# Antibody Fv designs against a LytR/AlgR family response regulator

The target is a LytR/AlgR family response regulator transcription factor from Tellurirhabdus bombi.

Target sequence: MKKDILVYLTGEGNYTWLHYLDGNKHLTAQTLKFLQTLLPNYIRIHKSILVNPACIRMIRAFPDSLSGAVVLHDGTELPVSRRRWASMRGQLMRTHYSMKPAYS

Starting Fv, numbered sequentially along each chain: VH: EVQLVESGGGLVQPGGSLRLSCAASGYTFRSSAINWVRQAPGKGLEWVGWITPDKGDKTYAADFKRRFTFSLDTSKSTAYLQMNSLRAEDTAVYYCAKQVQDDDDDGNYIGVWGQGTLVTVSS VL: DIQMTQSPSSLSASVGDRVTITCSASQDILKVLNWYQQKPGKAPKVLIYFANRLESGVPSRFSGSGSGTDFTLTISSLQPEDFATYYCQQQFELPFTFGQGTKVEIK

All structures and binding outcomes here are computed predictions, not laboratory measurements.

1. With heavy-chain aspartate 106 to alanine and asparagine 108 to aspartate in place, the binder is predicted to underperform the starting design, which remains the reference. There, heavy-chain Asp106 forms a salt bridge with target Lys33, and heavy-chain Asn108 hydrogen-bonds to target Ala29 and Gln30. The mutant cannot be placed reliably on the target, so its contacts offer no explanation.

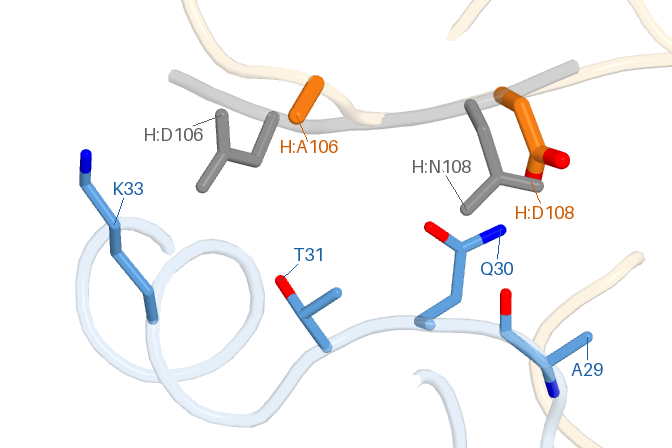
Heavy-chain aspartate 106 to alanine and asparagine 108 to aspartate, with old side chains gray, new ones orange, and target Ala29, Gln30 and Lys33 blue. These views use one predicted model apiece and draw its polar contacts as dashes; the discussion ignores those that don't recur across predictions.

2. Against the reference, the design with heavy-chain aspartate 106 to glycine and asparagine 108 to glutamine wins on predicted affinity and becomes the new reference. Heavy-chain Gln108 keeps the backbone hydrogen bond to target Gln30, but the bond to target Ala29 and the salt bridge to target Lys33 disappear. These losses do not explain a gain; glycine may let the loop settle more comfortably.

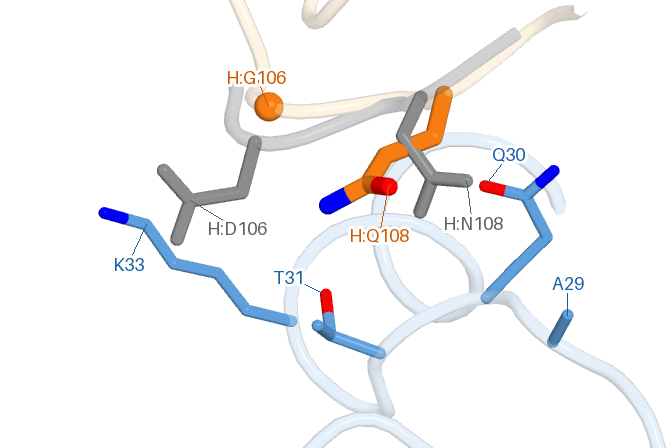
Heavy-chain aspartate 106 to glycine and asparagine 108 to glutamine, with target Ala29, Gln30 and Lys33.

3. Taken together, heavy-chain valine 100 to asparagine and light-chain glutamine 91 to glutamate are predicted to favor binding, and both are carried forward. Heavy-chain position 100 has no lasting target contact before or after, and light-chain position 91 still only grazes target Thr28 and Gln30. The benefit may be indirect, as light-chain Phe92 now reaches target Leu35 and light-chain Glu93 rests against target Tyr20.

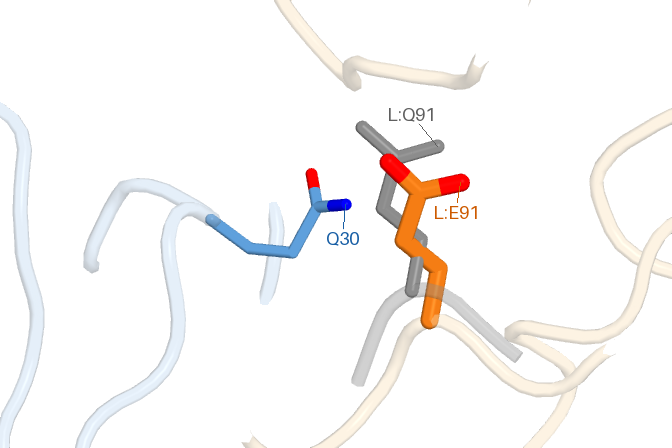
Light-chain glutamine 91 to glutamate, with target Gln30.

4. Bearing light-chain leucine 30 to tryptophan and leucine 94 to tryptophan, the binder is expected to bind far less strongly than the reference. Light-chain Trp30 extends beyond target Leu38 and Leu39 to Leu6, Leu18 and Leu35. However, the binder shifts position, and light-chain Trp94 lacks the backbone-to-backbone hydrogen bond that leucine makes with target Leu27. The bulky rings probably gain their contacts at the expense of the overall fit.

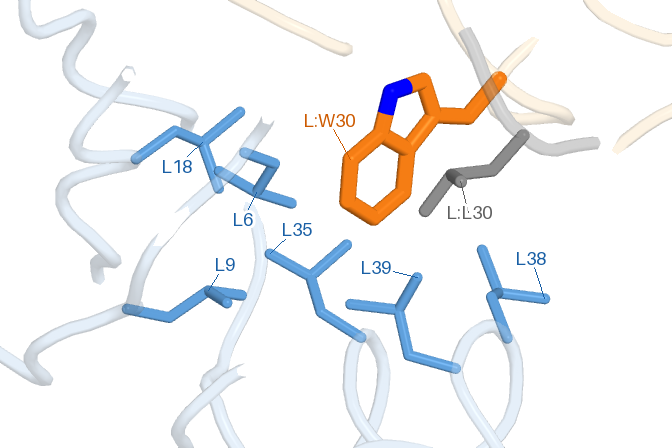
Light-chain leucine 30 to tryptophan, with target Leu6, Leu18, Leu35, Leu38 and Leu39.

5. If heavy-chain glycine 107 to lysine and light-chain leucine 94 to glutamine are introduced, the prediction is severely impaired binding, so the reference stands. Light-chain Gln94 keeps both the backbone bond and the packing with target Leu27, though a polar amide may suit that nonpolar neighbor poorly. Heavy-chain Lys107 lies against target Phe34, which glycine only brushes, and may crowd the loop. Either mutation could be responsible.

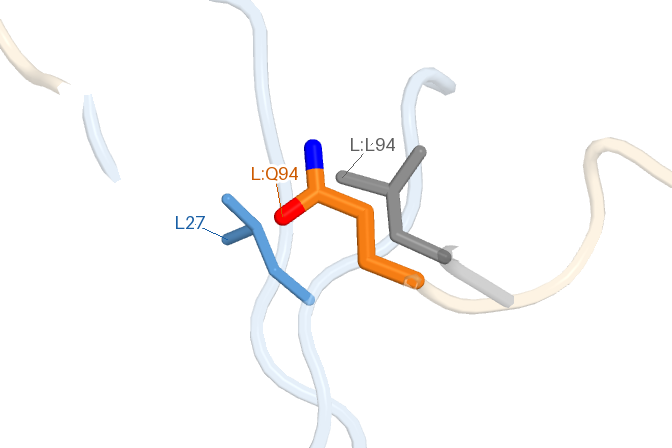
Light-chain leucine 94 to glutamine, with target Leu27.

6. With light-chain glutamate 91 to histidine and phenylalanine 92 to tryptophan in place, the binder is modelled as weaker than the reference. Light-chain Trp92 retains phenylalanine's contacts, reaches target Leu6 and hydrogen-bonds to target Tyr20, while light-chain His91 remains in only glancing contact. The contacts do not account for the decline, which might reflect the larger ring or the lost negative charge.

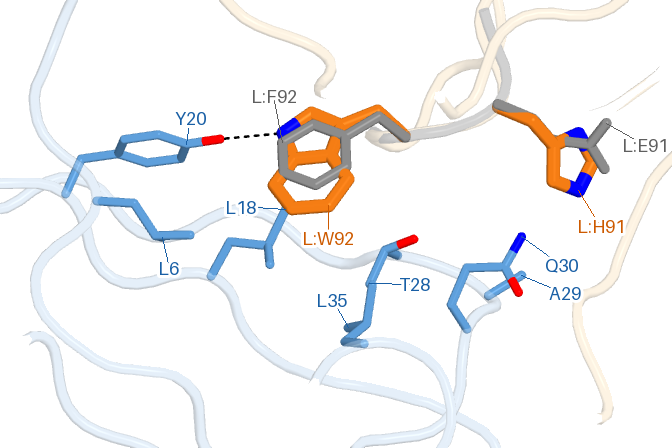
Light-chain glutamate 91 to histidine and phenylalanine 92 to tryptophan, with target Leu6, Leu18, Tyr20, Thr28 and Gln30.

7. Against the reference, the design with heavy-chain aspartate 105 to alanine and glycine 107 to arginine loses heavily on predicted affinity. Heavy-chain Ala105 gives up most of aspartate's contact with target Phe34, and heavy-chain Arg107 now leans on that ring. As in design 5, a long, positive side chain replaces glycine and light-chain Phe92 loses target Leu35, suggesting a disturbance that spreads beyond the loop.

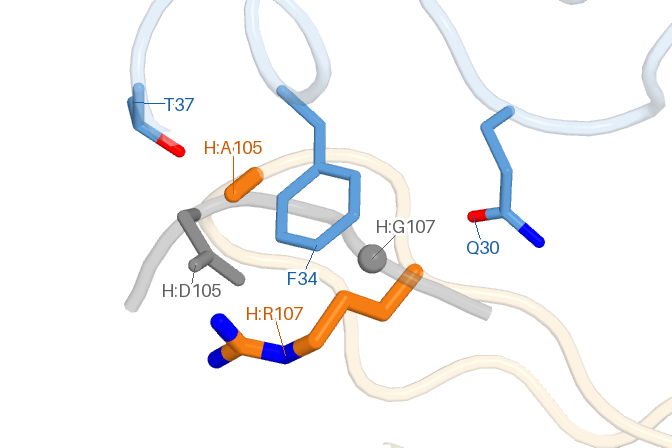
Heavy-chain aspartate 105 to alanine and glycine 107 to arginine, with target Gln30, Phe34 and Thr37.

8. As a pair, heavy-chain threonine 52 to proline and light-chain phenylalanine 92 to leucine are computed to favor binding, making this the new reference. Light-chain Leu92 lets go of target Leu35 but keeps the packing against target Leu18 and the backbone bond to target Thr28. Heavy-chain Pro52, like threonine, just skims target Tyr15. New hydrogen bonds join heavy-chain Asp57 to target Asn14 and the light-chain Glu91 backbone to target Gln30, perhaps because the smaller leucine allows closer seating.

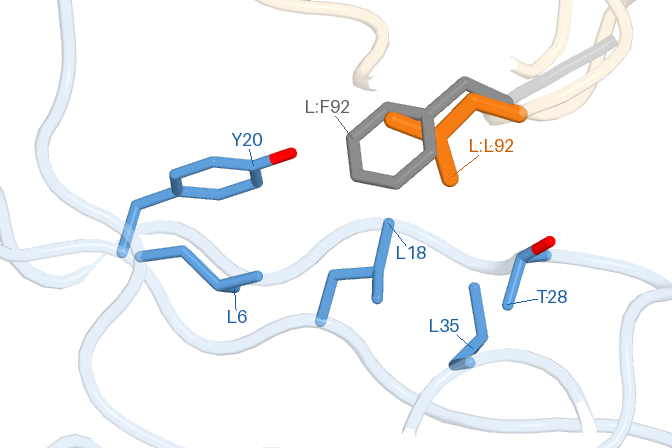
Light-chain phenylalanine 92 to leucine, with target Leu18, Thr28 and Leu35.

9. Bearing heavy-chain aspartate 54 to tyrosine and glycine 106 to glutamate, the binder is predicted to bind less strongly than the reference. Heavy-chain Glu106 restores a salt bridge to target Lys33. Heavy-chain position 54 still hardly meets target Asn14, and heavy-chain Asp57 loses its hold on that residue. Together with design 2, this hints that glycine's flexibility is worth more than the salt bridge.

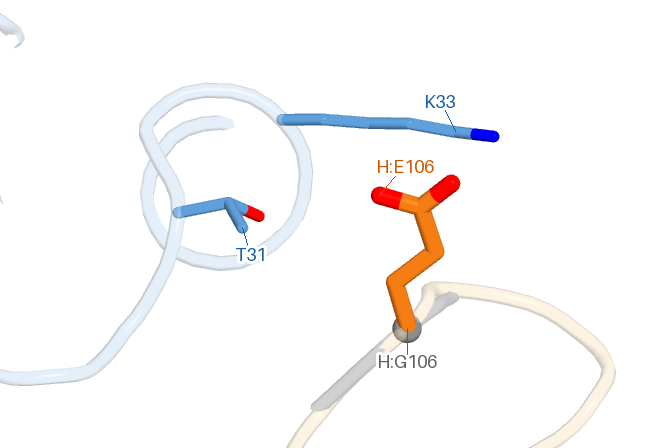
Heavy-chain glycine 106 to glutamate, with target Thr31 and Lys33.

10. If light-chain leucine 30 to isoleucine and glutamate 91 to leucine are introduced, predicted binding falls far below the reference. Light-chain Ile30 covers target Leu38 and Leu39 just as leucine does. Light-chain Leu91 loses the backbone bond to target Gln30, and nearby light-chain Glu93 and Leu94 part from target Leu18 and Tyr15, respectively. A nonpolar residue may sit poorly beside polar target Thr28 and Gln30, though neither mutation is tested alone.

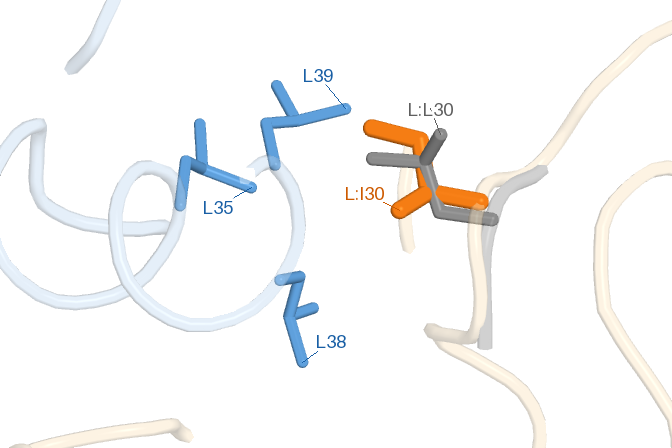
Light-chain leucine 30 to isoleucine, with target Leu35, Leu38 and Leu39.

11. With heavy-chain proline 52 to threonine and light-chain phenylalanine 50 to valine in place, the binder is predicted to roughly match the reference, which is kept. Light-chain Val50 still meets target Phe34, and light-chain Lys31 settles against target Leu38, while heavy-chain hydrogen bonds to target Asn14 and Tyr15 vanish. Unless the effects cancel, neither the proline nor the aromatic ring seems essential.

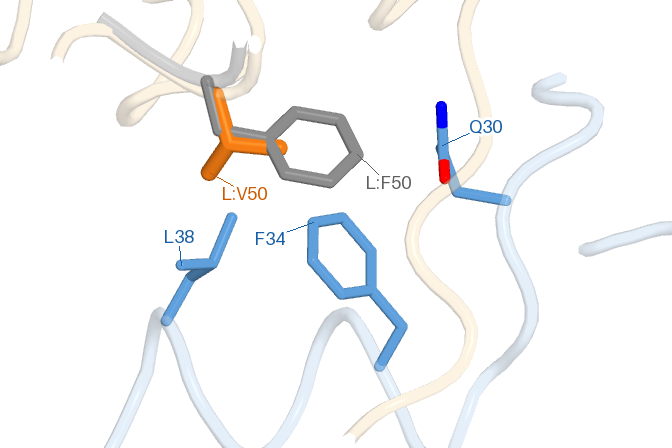
Light-chain phenylalanine 50 to valine, with target Gln30, Phe34 and Leu38.

12. Against the reference, the design with heavy-chain threonine 28 to asparagine and arginine 30 to threonine about ties on computed affinity and is not adopted. Neither position engages the target consistently, before or after, which fits the neutral result. Heavy-chain Asp57 again releases target Asn14, at no evident cost.

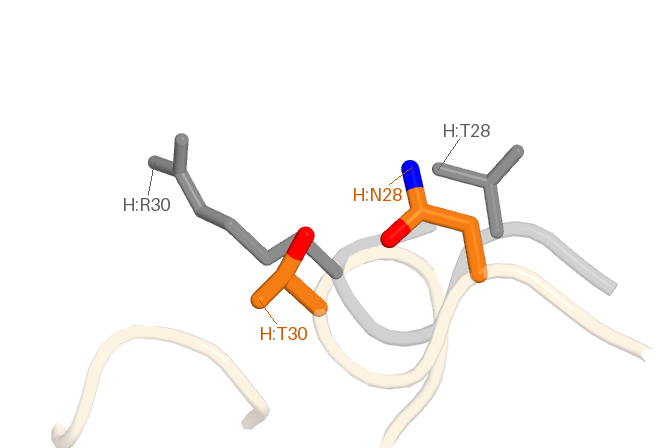
Heavy-chain threonine 28 to asparagine and arginine 30 to threonine, with no target residue near enough to show.

13. Taken together, heavy-chain aspartate 57 to glycine and light-chain phenylalanine 50 to aspartate are predicted to be about neutral for binding, leaving the reference unchanged. Glycine gives up the hydrogen bond and packing with target Asn14, further evidence that these are dispensable. Light-chain Asp50 still lies against target Phe34, so that position seems to tolerate very different chemistry.

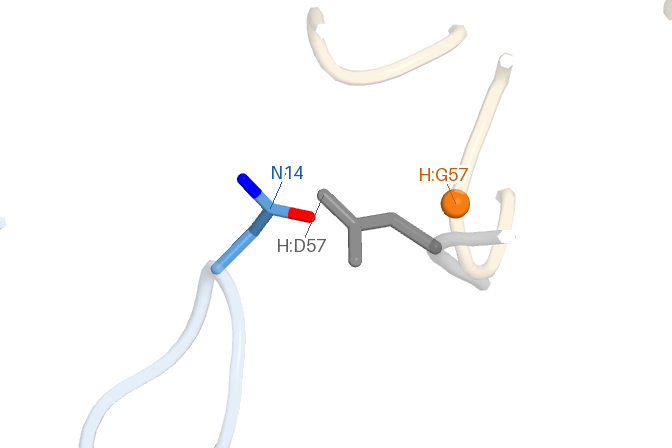
Heavy-chain aspartate 57 to glycine, with target Asn14.

14. Bearing heavy-chain glycine 107 to alanine and light-chain lysine 31 to leucine, the binder is expected to bind less strongly than the reference. Light-chain position 31 only grazes target Leu38 in either form, whereas heavy-chain Ala107 turns a faint contact with target Phe34 into packing. Even a methyl group may crowd this spot, or the loop may need backbone angles that favor glycine.

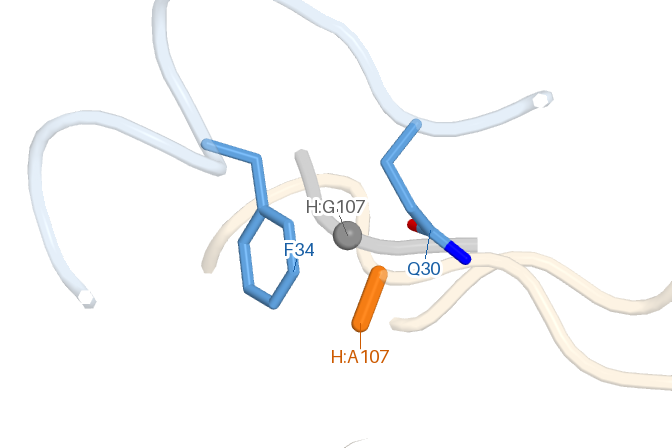
Heavy-chain glycine 107 to alanine, with target Gln30 and Phe34.

15. If heavy-chain glycine 107 to alanine and light-chain leucine 92 to isoleucine are introduced, the prediction is far weaker binding than the reference. Heavy-chain Ala107 again rests on target Phe34. Light-chain Ile92 keeps the backbone bond to target Thr28 but loses target Leu18, and the binder shifts. The steeper drop than in design 14 suggests that isoleucine, which branches next to the backbone, fits here less well than leucine.

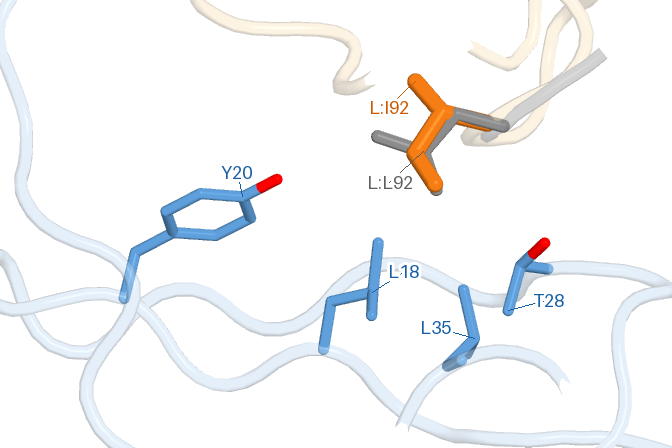
Light-chain leucine 92 to isoleucine, with target Leu18, Tyr20, Thr28 and Leu35.

Design 8 is the best overall, with a confidently modelled interface and far better predicted binding than the start. Its mutations give heavy-chain Pro52, Asn100, Gly106 and Gln108, and light-chain Glu91 and Leu92.

Final sequence: VH: EVQLVESGGGLVQPGGSLRLSCAASGYTFRSSAINWVRQAPGKGLEWVGWIPPDKGDKTYAADFKRRFTFSLDTSKSTAYLQMNSLRAEDTAVYYCAKQNQDDDDGGQYIGVWGQGTLVTVSS VL: DIQMTQSPSSLSASVGDRVTITCSASQDILKVLNWYQQKPGKAPKVLIYFANRLESGVPSRFSGSGSGTDFTLTISSLQPEDFATYYCQQELELPFTFGQGTKVEIK

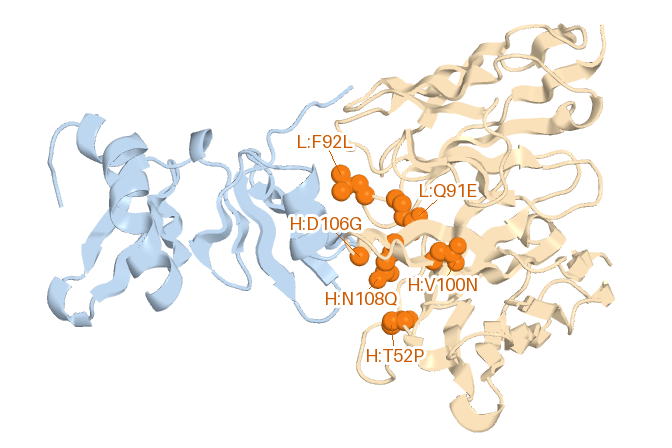
The final complex, with the target pale blue, the binder pale orange, and side chains that differ from the start as orange spheres.

The predictions favor an interface built on the third light-chain loop, where the backbones of Glu91, Leu92 and Leu94 hydrogen-bond to target Gln30, Thr28 and Leu27, respectively. Glutamate is preferred at light-chain position 91. Medium-sized nonpolar side chains suit the target's leucines: light-chain Leu30 against target Leu38 and Leu39, light-chain Leu92 against target Leu18, and light-chain Leu94 against target Leu27. Heavy-chain Trp50, never varied, covers target Tyr15 and Ala29. Beside target Gln30 and Phe34, the favored heavy-chain loop has glycines at 106 and 107, followed by Gln108.

Because the mutations come in pairs, these single-position preferences are inferences. The predictions argue against replacing heavy-chain Gly107, putting tryptophan at light-chain positions 30, 92 or 94, or using isoleucine at light-chain position 92. Heavy-chain positions 28, 30, 52 and 57 and light-chain position 50 look tolerant. Overall, they favor preserving the backbone hydrogen bonds and loop fit over adding bulk or a salt bridge to target Lys33.